# Editing a nanobody against an Azospirillum tail tube protein

The target is a tail tube GTA-gp10-like protein from Azospirillum, and the sequence used here may be just one domain of it. The binder is a 117-residue nanobody (VHH).

Target sequence: MSNANPHRGEVALVLGGTSVALRPSYEAIVEWEERLGRGTTEILMRLGASAFRVAELAAIVGAAARAGGATMTDADAGRLIVADGQVEVIPVVAKLLKHALTGGKDPEPGEAGAAVTGESPSAA

Starting nanobody: QVQLQESGGGLVEAGGSLRLSCLGSGLVSTLLLQGWFRQAPGKEREFVASIFVRTGSPNYADSVKGRFTISRDNAKNTVYLQMSSLKPEDTAVYYCAGVILNELMVWGQGTQVTVSS

Co-folded model of the target and the binder:
């Protein structure tokens, strides 16, 4: 298994003792949105509301793992999530979904704190 | 540390309109998404609408499309939910919510909306 590549917005998840790269590719996003019947913004907000079932986590992880190069079905992902514990998986999936929404970038602290005012910089 | 405070709830007749507000305070620049959930008695909390803070791009649950509009006033750090063509089934406590950069979710305290038939 390859290491997660931050330049592709990938996040690493340990499943069954093995590090799996989760990639928020277009194909993965389309797949999990179809499987869950919801857009990624709604999915992320529902995850934060603790309104998720293990099968939904498995669909997201399965799609993202395959996009990251793994040969893993959603059912296999689900069994490993249950065996490892959902508590460890939820923060990683939340980060994956945030990367799907931001185009694969982690927000920088300075950028996150900057005012979105549209002020013009002086001559440059 | 972001705090969210809802206002604008109340009693309204079916077919009427109501506008909810959600004032954000604290480190509001850390908000990625804001939105609304609602919870009717005996039911699970359900997604209503969300808005991307940076772009203003909205997303709606199917049950409210065409009737509700979410918007954000960046200068006031306030998100609005304009509700029109209200039905008794829209009766619920409405919660403002936000996804922040370094945490999963922040919630307001909720505001009651009651739609009489």
């Amino acid at each position: 298994m390859s290491n997660a590549n931050p330049h592709r917005g990938e996040v690493a998840l340990v499943l069954g003792g093995t590090s799996v790269a989760l990639r928020p590719s277009y194909e993965a996003i389309v797949e999990w949105e179809e499987r869950l019947g919801r857009g990624t913004t709604e999915i992320l907000m529902r995850l934060g509301a603790s309104a998720f079932r293990v099968a939904e986590l498995a669909a997201i992880v399965g799609a993202a793992a395959r996009a990251g190069g793994a040969t893993m079905t959603d059912a296999d992902a689900g069994r490993l999530i249950v065996a490892d514990g959902q508590v460890e998986v939820i923060p990683v999936v939340a980060k994956l979904l945030k990367h799907a929404l931001t185009g694969g970038k982690d927000p920088e602290p300075g950028e996150a704190g900057a005012a979105v005012t549209g002020e013009s910089p002086s001559a440059a | 540390q972001v705090q969210l405070q809802e206002s604008g709830g109340g009693l309204v007749e079916a077919g009427g309109s109501l506008r909810l507000s959600c004032l954000g305070s604290g480190l509001v620049s850390t908000l990625l998404l804001q939105g609304w959930f609602r919870q009717a008695p005996g039911k699970e909390r359900e997604f209503v609408a969300s808005i991307f803070v940076r772009t203003g791009s909205p997303n709606y649950a199917d049950s409210v499309k065409g009737r509700f509009t979410i918007s954000r006033d960046n200068a006031k750090n306030t998100v609005y939910l304009q509700m029109s063509s209200l039905k008794p089934e829209d009766t619920a406590v409405y919660y403002c919510a936000g996804v922040i950069l370094n945490e999963l979710m922040v919630w307001g305290q909720g505001t009651q909306v009651t739609v009489s038939s």

The site is mostly helical. It takes in the target's T41, E42 and L44 through A49, a further group made of I90, A94, K98, L101 and T102, and the loop residues G39 and P107. Numbering is sequential along each chain and follows no antibody scheme. Both chains have an L101, so watch whose is meant.

All structures and binding effects here are computed, not measured, and may be mistaken. Each step edits the running best, which begins as the starting nanobody.

## Step 1: F52Y/R54I

Both edits are in CDR2, where F52 rests against the target's L101 and R54 forms a salt bridge with the target's E111. Judged against the running best, F52Y/R54I confers improved predicted binding, and both edits carry forward.

The pose shifts. Y52 hydrogen-bonds to the backbone of the target's L101, while I54 has no lasting contact. Tyrosine keeps the aromatic ring and adds a hydroxyl, which may help anchor the loop, but neither edit is tested alone, so neither can take the credit.

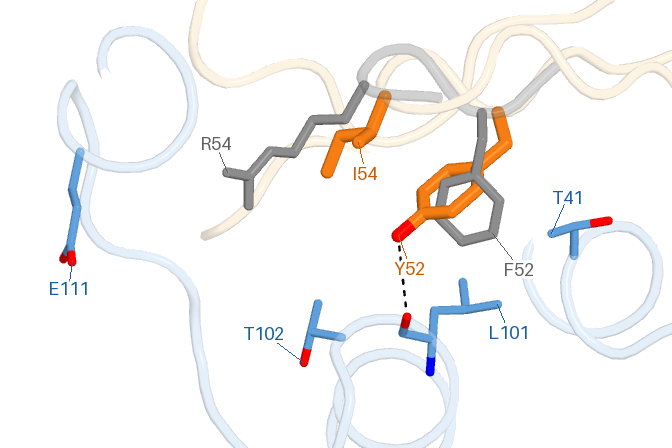
F52Y/R54I near the target's T41, L101, T102 and E111, with old side chains in gray, new ones in orange and target residues in blue. Only one of the repeated predictions is pictured each time, with dashes for its possible hydrogen bonds; the text counts only contacts that most of the models share.

## Step 2: M105T

In CDR3, M105 lies against the target's M45 and G48. The M105T variant is predicted to be a far worse binder than the running best, and is dropped.

No reliable pose emerges. Glycine has no side chain, so the target's G48 leaves room that a long, flexible methionine can fill. Short, polar threonine probably cannot cover that surface.

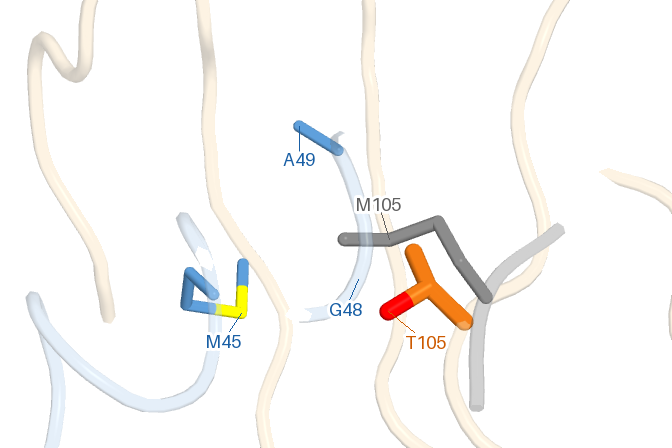
M105T beside the target's M45, G48 and A49.

## Step 3: L104N

Next door in CDR3, L104 also touches the target's G48. Predicted binding after L104N remains comparable, and the running best stays as it is.

N104 makes no persistent contact, the pose moves, and the binder's L101 picks up the target's D106. The leucine's contact seems dispensable, or else the rearrangement makes up for it.

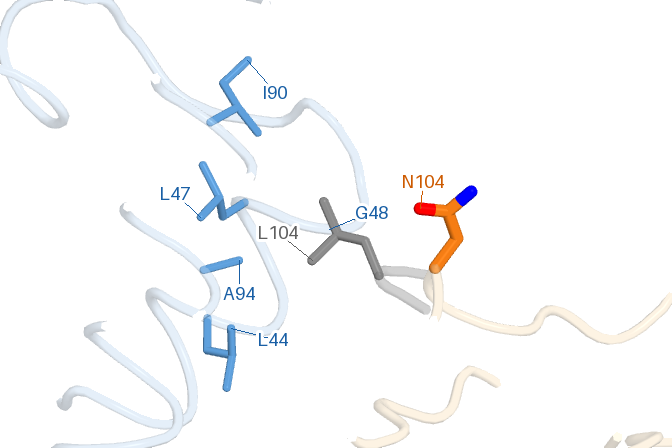
L104N with the target's L44, L47, G48, I90 and A94.

## Step 4: M105G

This edit removes the methionine side chain that meets the target's M45 and G48. The binder bearing M105G is expected to engage the target far less tightly than the running best does, so methionine stays.

Again the complex cannot be modelled with confidence. Glycine also loosens the backbone, but what it shares with threonine is a lack of nonpolar reach, the likeliest explanation for both results.

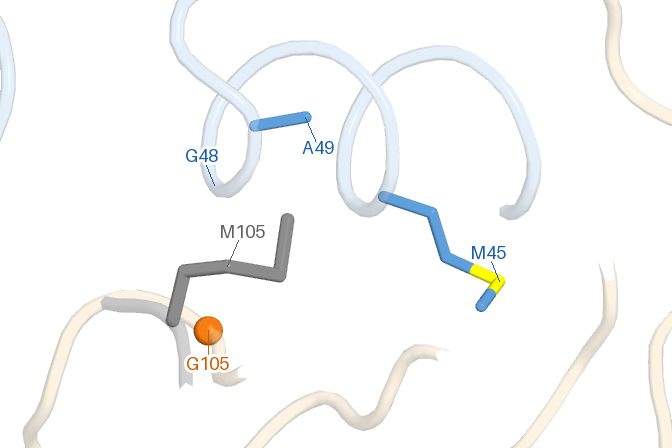
M105G next to the target's M45, G48 and A49.

## Step 5: L32N

In CDR1, L32 leans on the target's K98. Judged against the running best, L32N confers greatly diminished predicted binding and is set aside.

The variant has no dependable pose. Lysine is charged at its tip, but its hydrocarbon stem makes a good partner for leucine. Asparagine is close to leucine in size, so the trouble is probably the swap of a greasy surface for an amide that prefers water.

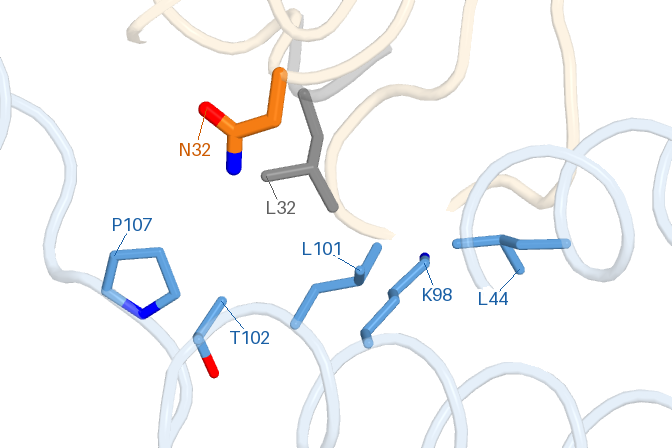
L32N, laid onto the earlier design's pose, with the target's L44, K98, L101, T102 and P107.

## Step 6: I100T

I100, in CDR3, hydrogen-bonds through its backbone to the target's K98. The I100T variant is a better binder than the running best in the prediction, and takes its place.

T100 makes the same backbone bond, so the contacts do not explain the gain. Threonine keeps isoleucine's branching near the backbone while being more polar, which might suit a side chain that does not pack against the target.

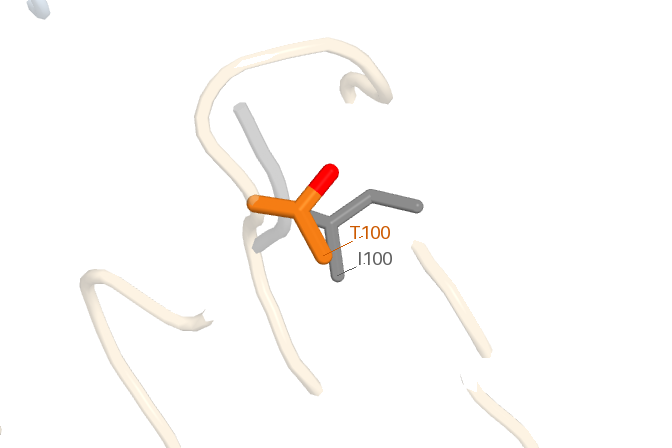
I100T, with no target residue close enough to be drawn.

## Step 7: L33V/L101N

L33, in CDR1, sits on the target's T41, L44 and M45. The binder's L101, in CDR3, bonds through its backbone to the target's K98. Modelled binding after L33V/L101N remains comparable, and neither edit is kept.

In a shifted pose, V33 retains the target's T41 and M45 but loses L44, while N101 touches the target's P107 and hydrogen-bonds to its backbone. The binder's L32, F47 and S50 gain contacts with the target's P107, R46 and T41 respectively, and L104 leaves the target's A94. Valine may preserve enough nonpolar packing, though gains and losses could be cancelling.

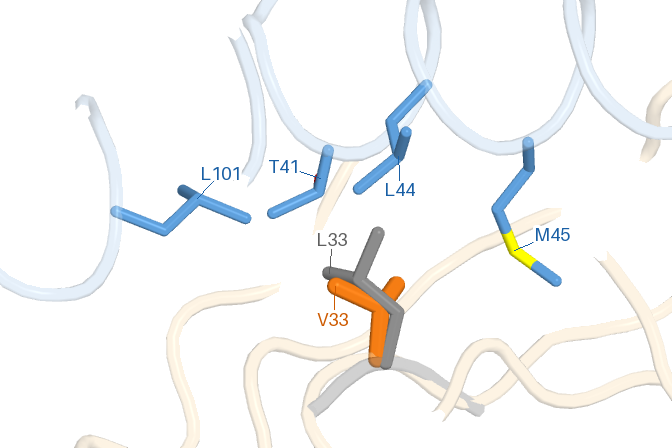
L33V, with the old binder laid onto the new pose, near the target's T41, L44, M45 and L101.

## Step 8: L33R

Here arginine replaces the leucine nestled against the target's T41, L44 and M45. The binder bearing L33R is predicted to engage the target much less tightly than the running best does, and is discarded.

No convincing pose is found. Those target residues are uncharged and largely nonpolar, so a long, charged side chain would probably crowd them and lose its water without gaining a partner.

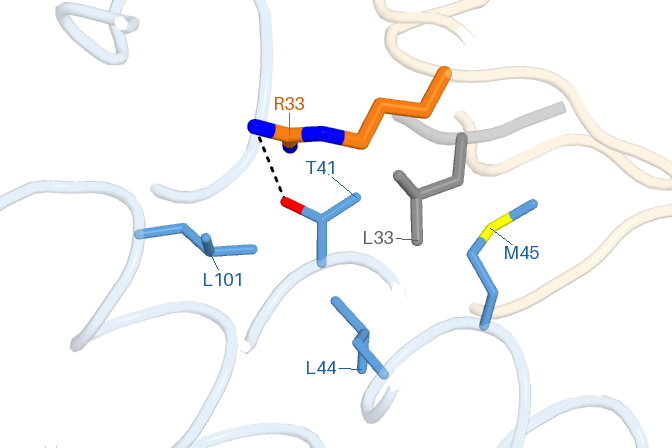
L33R among the target's T41, L44, M45 and L101.

## Step 9: S50V

S50, in CDR2, touches the target's M45. Judged against the running best, S50V confers improved computed binding, and the variant becomes the new running best.

V50 packs against the target's T41 as well as M45. The binder's L32 gains the target's T102 and L33 gains the target's L101, while N59 loses a hydrogen bond to the target's E42. Trading a hydroxyl for a compact hydrocarbon branch probably fills out the nonpolar patch beside L33, enough to outweigh the lost bond.

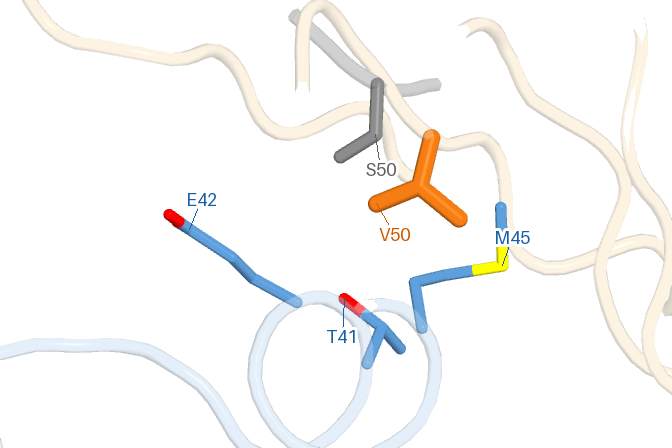
S50V facing the target's T41, E42 and M45.

## Step 10: L32G

L32 now contacts the target's K98, L101 and T102. The L32G variant is predicted to be a worse binder than the running best, and is not kept.

G32 only grazes the target's A112, and the pose changes. The binder's T100 and E103 lose their backbone bonds to the target's K98, and L104 comes off the target's G48. New contacts from V99 to the target's M45, and from E103 to its A94 and K95, apparently do not compensate. Taken with L32N, this suggests that position 32 needs nonpolar bulk.

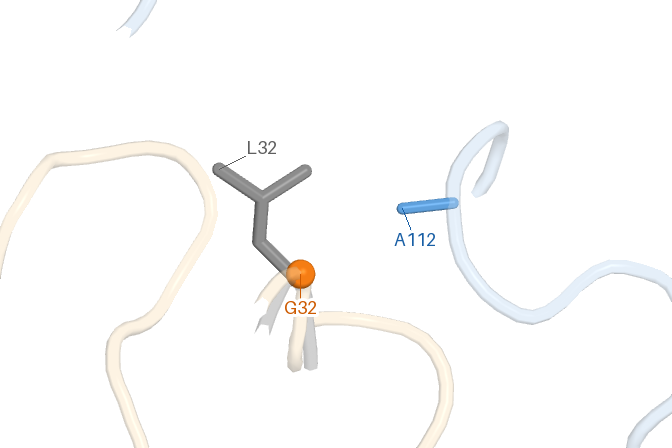
L32G, with the old binder laid onto the new pose, near the target's A112.

## Step 11: L101Y/L104E

The binder's L101 bonds through its backbone to the target's K98 and rests on P107, while L104 meets the target's G48 and A94. Predicted binding after L101Y/L104E remains comparable, so the running best is unchanged.

Y101 keeps both contacts and adds the target's T102, whereas E104 has no steady partner. As the pose shifts, V99 reaches the target's M45 and E103 its A94 and K95. Meanwhile L32 loses the target's T102, and T100 and E103 lose their bonds to its K98. The edits may offset each other, but the result agrees with L104N in suggesting that position 104 tolerates polar residues.

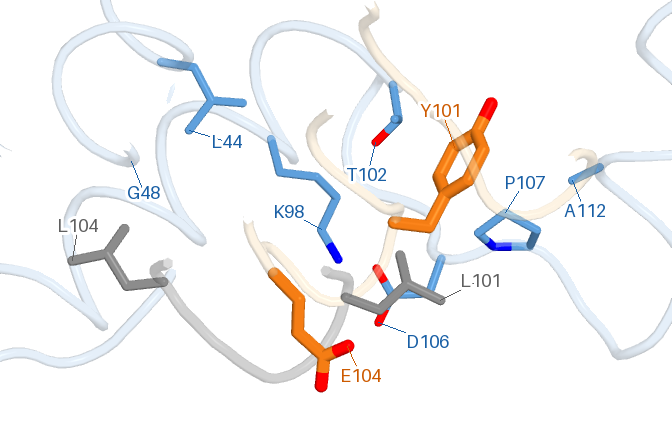
L101Y/L104E with the target's L44, G48, K98, T102, D106, P107 and A112.

## Step 12: S29F

S29, in CDR1, has no consistent contact with the target. The binder bearing S29F is expected to engage the target about as tightly as the running best does, and serine stays.

F29 reaches the target's P109, while L32 loses the target's T102. Aromatic rings often pair well with proline, but this contact may be too peripheral to add much.

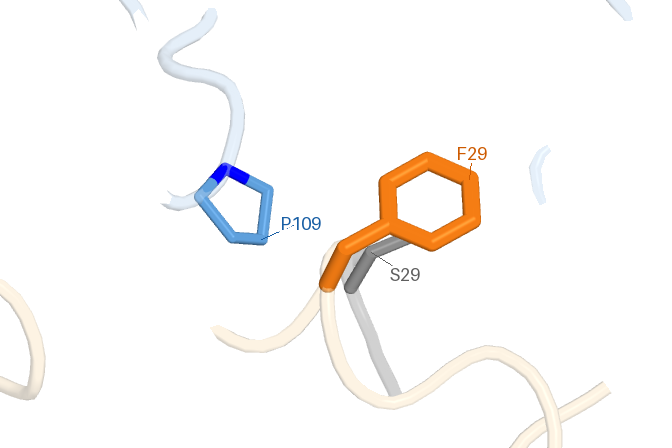
S29F beside the target's P109.

## Step 13: L101V

This edit shortens the binder's L101, which touches the target's P107 and bonds through its backbone to the target's K98. Judged against the running best, L101V confers essentially no change in predicted binding and is not carried forward.

V101 preserves both interactions, though L32 again loses the target's T102. Asparagine, tyrosine and valine all touch the target's P107 in variants that come out about level, so the identity of this side chain seems to matter little.

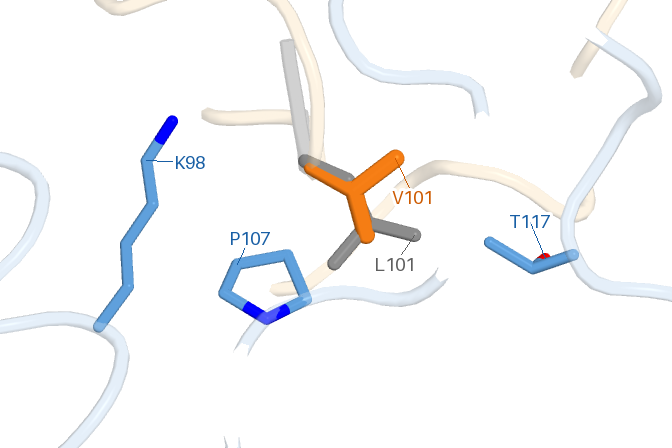
L101V, with the old binder laid onto the new pose, near the target's K98, P107 and T117.

## Step 14: S29A

This edit takes the hydroxyl off S29, which has no regular partner on the target. The S29A variant is modelled to be about as good a binder as the running best, which stays in place.

A29 just brushes the target's A112. With small and large replacements faring alike, position 29 probably lies outside the working core of the interface.

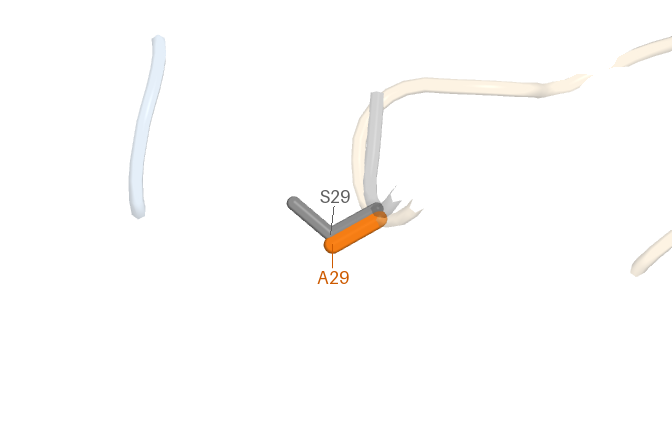
S29A, with the old binder laid onto the new pose and no target residue close enough to be drawn.

## Step 15: L33G

L33 now spans the target's T41, L44, M45 and L101. Predicted binding after L33G deteriorates, so leucine stays.

G33 makes only glancing contact with the target's T41 and M45. In the altered pose, V50 and N59 meet the target's E42, and V99 gains the target's M45 as F47 loses it. Glycine probably leaves a gap that this shuffling cannot fill. Together with valine and arginine, it points to a need for a medium-sized nonpolar side chain.

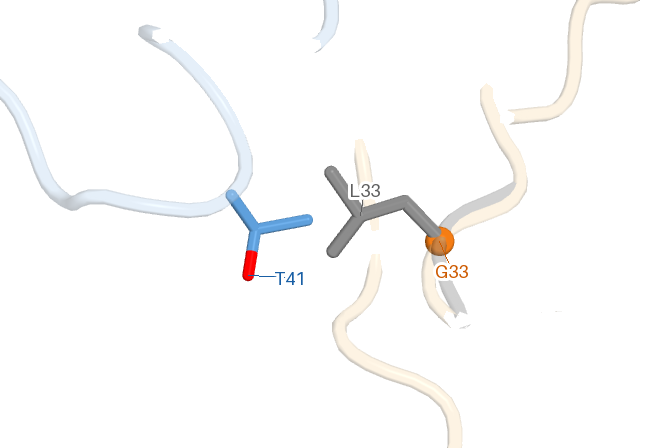
L33G, with the old binder laid onto the new pose, near the target's T41.

## The resulting design

The overall best is the design from step 9, carrying S50V/F52Y/R54I/I100T. It is predicted to bind far better than the starting nanobody, and its interface is modelled with confidence.

Final sequence: QVQLQESGGGLVEAGGSLRLSCLGSGLVSTLLLQGWFRQAPGKEREFVAVIYVITGSPNYADSVKGRFTISRDNAKNTVYLQMSSLKPEDTAVYYCAGVTLNELMVWGQGTQVTVSS

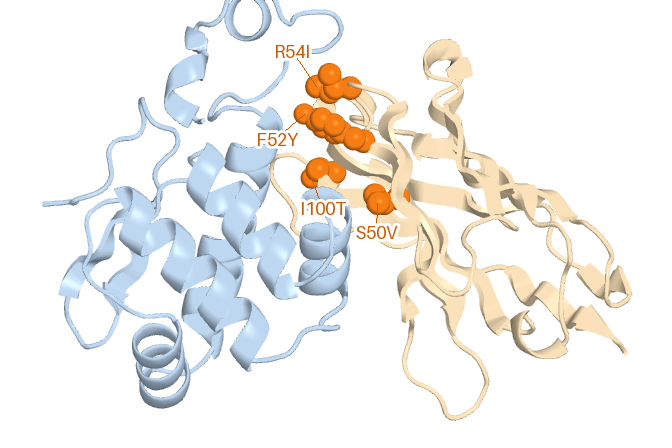
The whole final complex, with the target in pale blue, the binder in pale orange and the side chains that differ from the start as orange spheres.

## What this target wants from a binder

The predictions favor nonpolar cover over the target's helices, especially around M45. On the binder, that means a long, flexible methionine at 105 across the target's M45, G48 and A49, leucine or possibly valine at 33, and valine at 50. They also favor leucine at 32, against the target's K98, L101 and T102. The binder's F37, F47, V99 and W107 add to the packing, though no edit tests them.

Hydrogen bonds complete the modelled interface. The backbone of binder residues 100, 101 and 103 meets the target's K98, with threonine favored over isoleucine at 100. Y52 bonds to the backbone of the target's L101, but its predicted benefit is seen only together with I54.

Binder positions 29, 101 and 104 look permissive, with little gained from the replacements tried. The edits to avoid, according to the predictions, are a short side chain at 105, a polar one at 32, a bulky charge at 33, and glycine at any of the three.